# Minibinder mutations against ribosomal protein bL17

The target is large ribosomal subunit protein bL17 from Mycoplasma mycoides subsp. mycoides SC.

Target sequence: MSYIQKRGQNTAWRTALMRNLTTELIINESLEVTQTRAKELRRHFDHMITLAKRGDLHSRRQAASWLRDIDADKKETALQKLFNKLAKKYENRNGGYTSILKLDNRKGDNAPMVIIKLI

Starting binder, the first baseline: DESDEDRELRERRLRYYRQLYREALRFGPESPDAEVRRWFLNRSRLFYRRDPTPEVRRMYLEVLREFGQ

This is the structural model for those sequences.
Amino acid sequence: MSYIQKRGQNTAWRTALMRNLTTELIINESLEVTQTRAKELRRHFDHMITLAKRGDLHSRRQAASWLRDIDADKKETALQKLFNKLAKKYENRNGGYTSILKLDNRKGDNAPMVIIKLI
Amino acid sequence: DESDEDRELRERRLRYYRQLYREALRFGPESPDAEVRRWFLNRSRLFYRRDPTPEVRRMYLEVLREFGQ
């Protein structure tokens, strides 16, 4: 068995970041992140929309296990916004729920920055 | 007079703040990526600006200390 522990594989912090970013994208509908983060975030967000469009209890529990339990606006949680508003918004669209707009590279480390936002 | 719904939202927000500060303290220093560390620090600062209760202030100061700020 070739067992080599990779030093850059802190999956716990990457998972925590993605759960937080997915929640923030639902709440704010737009985020500025690196291009790499936006590509990964898009996968998670698209999955959340797919779950919301199904609308059954199993899908809601699955989405709830990923999203942070925080209000989106006033008295509505991110989960409630996803299932009550975003699912309806995209009910007639099959995929492609976000757009990614390139920005100038970040000064310092030259990271390719983008805005990911809901269509 | 705070409604049950308003109290639930406030308590939910506090739980989220505690969770994020815990993540910042645990994962921020371990992250090899300056973007991730900056994200946690900026979020911690934002929460303190929005809700500067003694509990939130204490958690934010701990994050600043651990991030060398």

All structures and binding effects here are computed predictions, so experiments might show something different.

## 1. Threonine in place of Glu35

Problem: What does threonine in place of Glu35 do in the binder's second helix?

Solution: Predicted affinity falls. Glu35 only grazes the target's Val33, Thr34, Arg37 and Arg106, but the mutant cannot be placed confidently on the target. A negative charge near those arginines may matter despite the light contact.

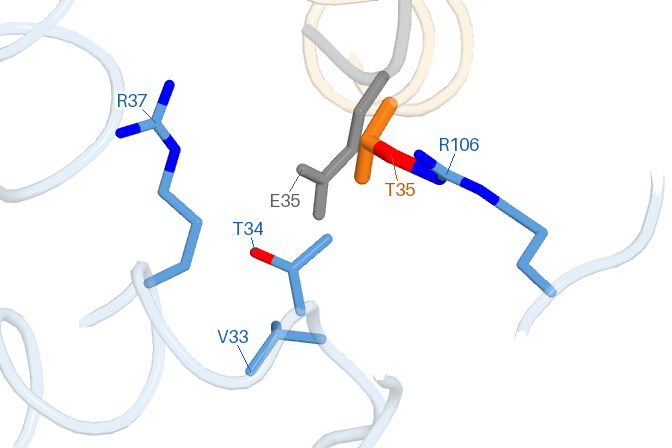
Threonine (orange) in place of Glu35 (gray), with target residues Val33, Thr34, Arg37 and Arg106 in blue. Each close-up shows one of several predicted models, with close polar atoms joined by dashes; the text goes by what most predictions agree on, which may be fewer bonds.

## 2. Aspartate in place of Glu30

Problem: Does aspartate in place of Glu30, at the end of the binder's first helix, alter binding?

Solution: The mutation is predicted to be tolerated, and the baseline stays. The charge is conserved, and neither side chain touches the target consistently here.

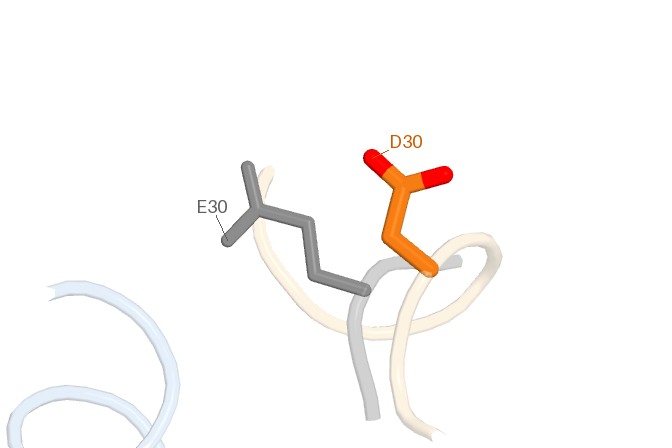
Aspartate in place of Glu30, with no target residue near enough to show.

## 3. Isoleucine in place of Phe27

Problem: How does the binder fare with isoleucine in place of Phe27 in its first helix?

Solution: This mutant is predicted to bind worse, and its placement is uncertain. Phe27 rests against the target's helical Ala12, Trp13 and Ala16. Isoleucine is also hydrophobic, but its branched shape probably substitutes poorly for a flat ring.

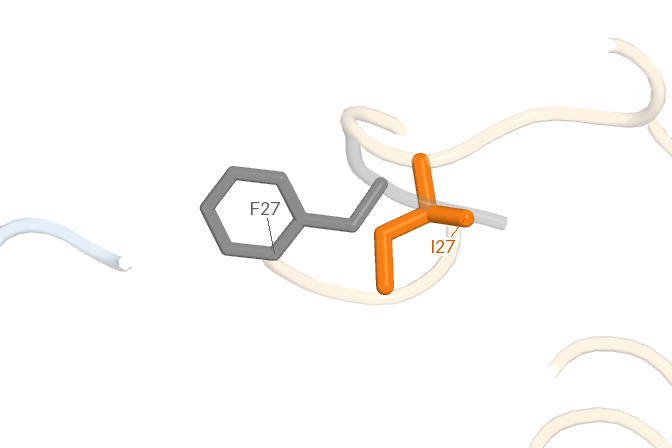
Isoleucine in place of Phe27, with the old binder overlaid on the new pose and no target residue in range.

## 4. Threonine in place of Ser31

Problem: What follows from threonine in place of Ser31, in the loop between the binder's first two helices?

Solution: The modelled interaction gets weaker. Ser31 lies against the target's Trp13, whereas the mutant has no reliable binding position. The added methyl group may crowd the loop.

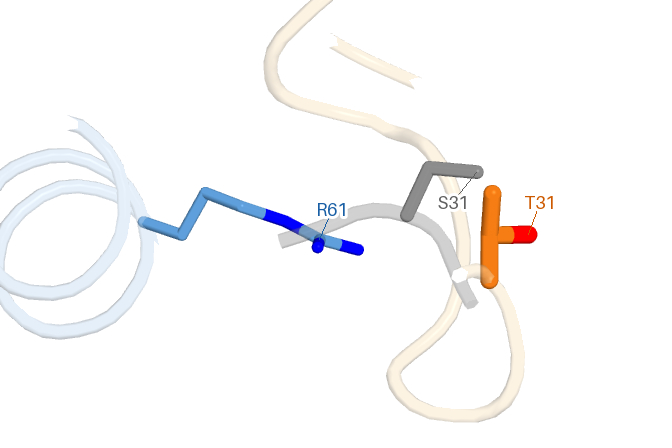
Threonine in place of Ser31, with target Arg61 and the old binder superimposed on the new pose.

## 5. Aspartate in place of Tyr16

Problem: What is the effect of aspartate in place of Tyr16 in the binder's first helix?

Solution: It is predicted to be damaging. Tyr16 leans on Arg68 and Ile70 in a target loop, a surface that a short, charged aspartate probably cannot cover. How the mutant would dock is unclear.

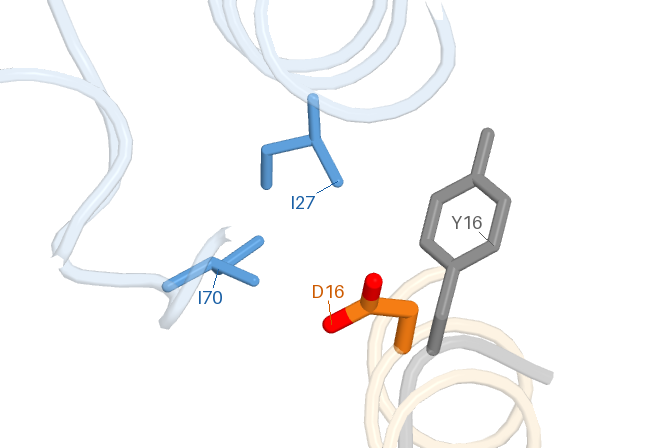
Aspartate in place of Tyr16, with target Ile27 and Ile70 and the old binder overlaid on the new pose.

## 6. Valine in place of Arg12

Problem: How does valine in place of Arg12, earlier in that helix, affect binding?

Solution: The mutation is predicted to diminish binding. Arg12 touches the target's Thr77 and forms a salt bridge with its Asp69. Valine lacks both the reach and the charge, which may explain why no convincing complex emerges.

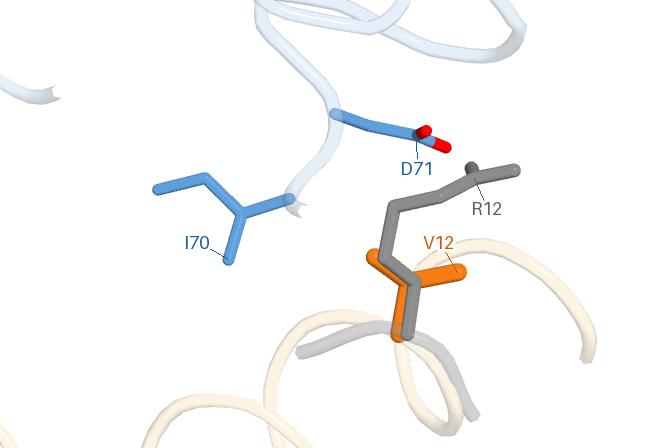
Valine in place of Arg12, with target Ile70 and Asp71 and the old binder aligned to the new pose.

## 7. Tryptophan in place of Arg38

Problem: What happens with tryptophan in place of Arg38 in the binder's second helix?

Solution: Predicted affinity holds about steady, so the baseline keeps arginine. The mutation removes a positive charge near the target's Arg106, but tryptophan finds no lasting contact, and the binder's Pro32 loses contact with target Trp13. Any relief from repulsion seems small or offset.

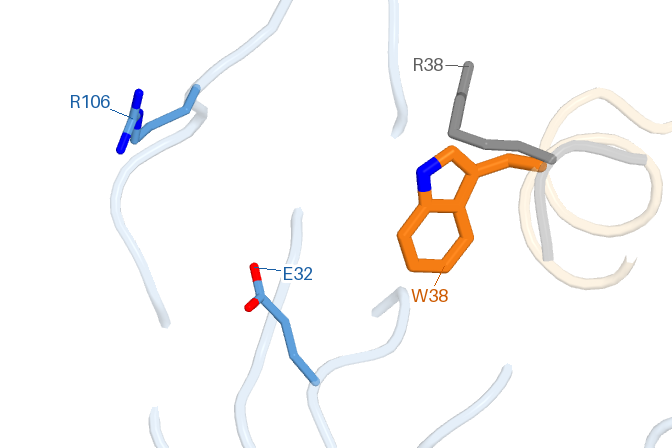
Tryptophan in place of Arg38, with target Glu32 and Arg106.

## 8. Glutamate in place of Gln19

Problem: How does binding respond to glutamate in place of Gln19 in the binder's first helix?

Solution: Predicted affinity falls. Gln19 sits against the target's Arg68. Glutamate could in principle pair with that arginine, yet the mutant's position on the target becomes doubtful. The contacts do not explain this loss.

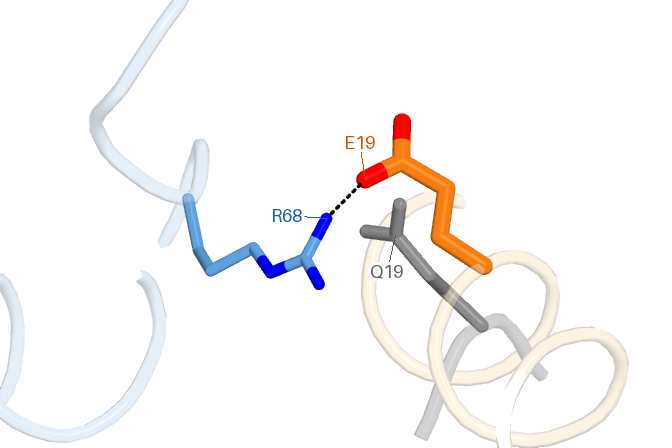
Glutamate in place of Gln19, with target Arg68.

## 9. Serine in place of Val36

Problem: What does serine in place of Val36 do in the binder's second helix?

Solution: It is predicted to be tolerated, leaving the baseline unchanged. Serine preserves the contact with target Trp13 and adds a hydrogen bond to target Arg37, while the binder's Arg38 no longer lies near target Arg106. The cost of partly burying a hydroxyl may cancel these gains.

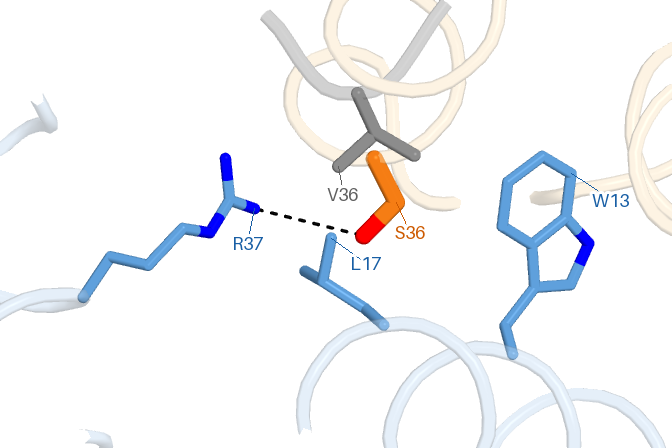
Serine in place of Val36, with target Trp13, Leu17 and Arg37.

## 10. Glutamate in place of Leu20

Problem: How does the binder fare with glutamate in place of Leu20 in its first helix?

Solution: The mutant is predicted to bind worse, with no dependable docking arrangement. Leu20 merely brushes the target's Asn20, so direct contacts explain little. A charge here might disturb the binder's own packing.

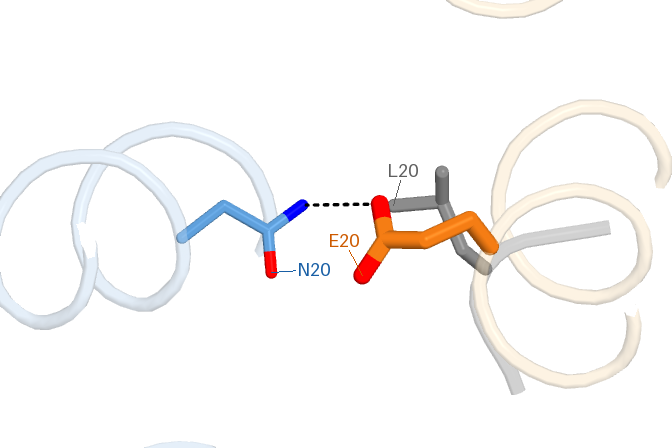
Glutamate in place of binder Leu20, with target Asn20.

## 11. Alanine in place of Leu9

Problem: Does alanine in place of Leu9, early in the binder's first helix, make a difference?

Solution: The modelled interaction stays about the same, and the baseline stands. Both residues only skim the target's Asp71, suggesting that leucine contributes little here. The binder's Arg12 gains a salt bridge to that aspartate without evident benefit.

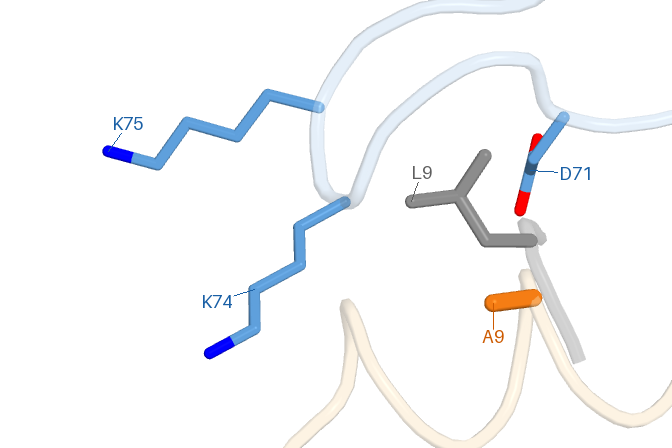
Alanine in place of Leu9, with target Asp71, Lys74 and Lys75.

## 12. Alanine in place of Val36

Problem: What follows from alanine in place of Val36 in the binder's second helix?

Solution: Predicted affinity rises sharply, and this mutant becomes the baseline. Alanine touches the target's Trp13 as valine does, so the contacts alone leave the gain unexplained. A smaller side chain may let the helix settle closer, without the penalty of serine's polar group.

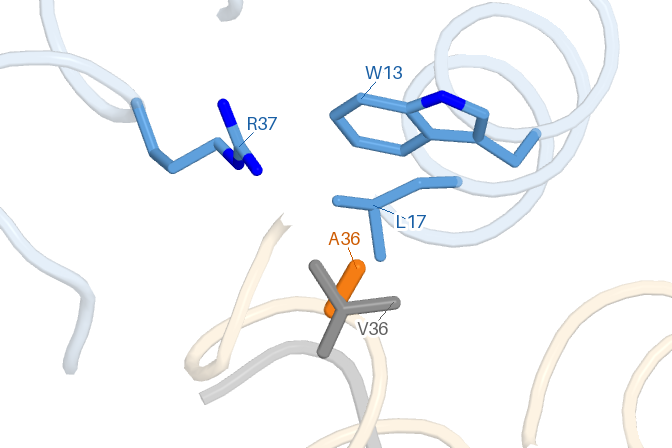
Alanine in place of Val36, with target Trp13, Leu17 and Arg37.

## 13. Arginine in place of Leu9

Problem: With Ala36 in the baseline, what does arginine in place of Leu9 do?

Solution: It is predicted to boost binding greatly and is carried forward. In the Ala36 baseline, Leu9 rests against the target's loop residues Asp71 and Lys74. Arginine keeps those contacts and hydrogen-bonds to the Lys74 backbone. Target Asp71 also switches its salt bridge from binder Arg13 to binder Arg12, and Arg13 leaves target Ile70. A long hydrogen-bond donor seems to suit this loop despite the lysine's positive charge.

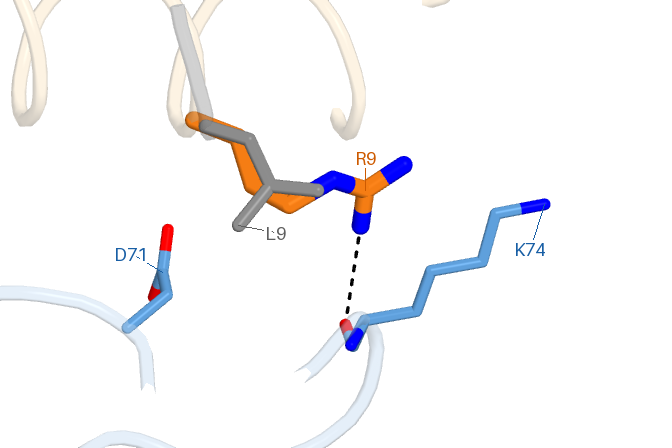
Arginine in place of Leu9, with target Asp71 and Lys74.

## 14. Tyrosine in place of Phe40

Problem: How does tyrosine in place of Phe40, in the binder's second helix, affect the baseline carrying Arg9 and Ala36?

Solution: The mutation is predicted to be advantageous and joins the baseline. Phe40 has no consistent target contact, whereas tyrosine's hydroxyl bonds to target Asn20, a plausible source of the gain. Elsewhere, binder Glu30 meets target Trp13, binder Glu35 meets target Val33, and binder Trp39 hydrogen-bonds to target Glu24. Binder Glu23 loses contact with target Ala16.

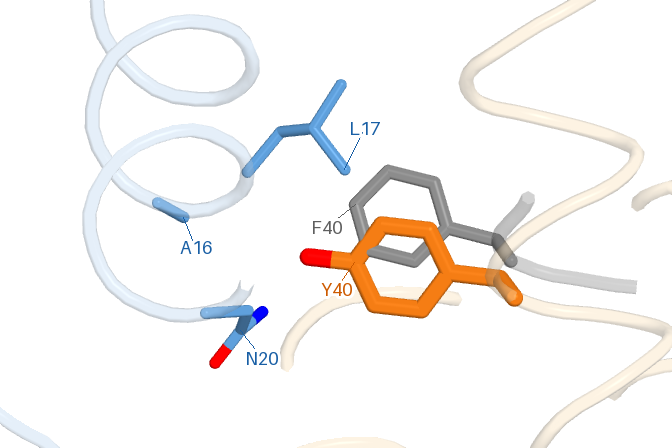
Tyrosine in place of Phe40, with target Ala16, Leu17 and Asn20.

## 15. Tryptophan in place of Phe27

Problem: What is the effect on this baseline of tryptophan in place of Phe27?

Solution: The modelled interaction gets weaker, so phenylalanine stays. Both rings contact the target's Ala12, Trp13 and Ala16, but the mutant's Glu30 loses its hold on Trp13. Together with the isoleucine result, this suggests that shape matters here as well as hydrophobicity.

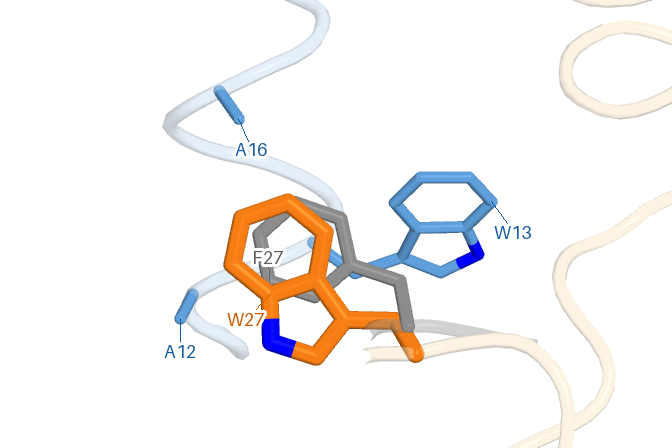
Tryptophan in place of Phe27, with target Ala12, Trp13 and Ala16.

## 16. Glycine in place of Glu30

Problem: How does the same baseline respond to glycine in place of Glu30?

Solution: Glycine is predicted to diminish binding and is not kept. Glu30 now lies against target Trp13, a contact glycine loses. The binder's Ser31 and Tyr40 pick up contacts with Trp13, but its Pro32 and Asp33 lose theirs, and its Glu35 leaves target Val33. Removing the side chain may loosen the helix end and rearrange the adjoining loop.

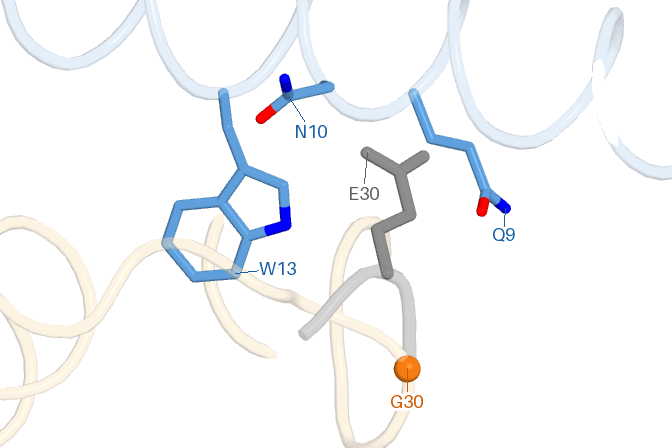
Glycine in place of Glu30, with target Gln9, Asn10 and Trp13.

## What the predictions favor

The best design has arginine in place of Leu9, alanine in place of Val36 and tyrosine in place of Phe40. It is predicted to bind far better than the start, with a confidently modelled interface.

Final sequence: DESDEDRERRERRLRYYRQLYREALRFGPESPDAEARRWYLNRSRLFYRRDPTPEVRRMYLEVLREFGQ

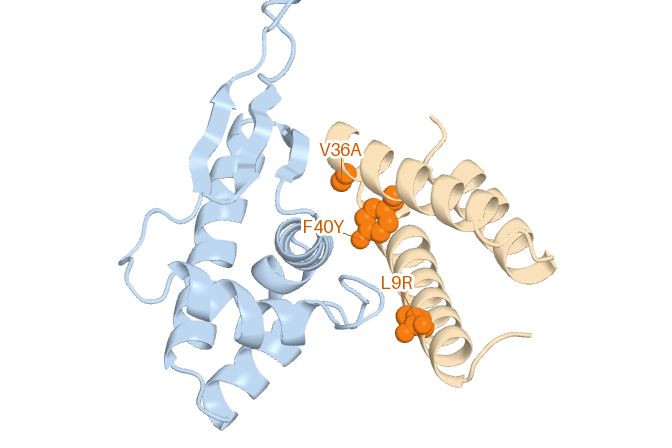
The final complex, with the target pale blue, the binder pale orange and its changed side chains Arg9, Ala36 and Tyr40 as orange spheres.

Around the target's Trp13, the predictions favor a close fit: phenylalanine at binder position 27 and a small, nonpolar alanine at 36, supported by binder Glu30, Pro32 and Asp33. Nearby, the binder's acidic Asp33 and Glu35 pair with target Arg37.

Along the target's helix from Leu17 to Glu24, they favor aromatics that can also form hydrogen bonds. Binder Trp39 covers this stretch, while binder Tyr16, Tyr40 and Glu23 bond to target Asn20. Binder Arg43 pairs with target Glu24.

At the target's loop from Arg68 to Lys74, they favor long, positive side chains at binder positions 9 and 12, with binder Tyr16, Gln19 and Glu23 engaging Arg68.

The predictions argue against making the binder acidic at 16, 19 or 20, removing its charge at 12 or 35, or using isoleucine or tryptophan at 27, glycine at 30 or threonine at 31.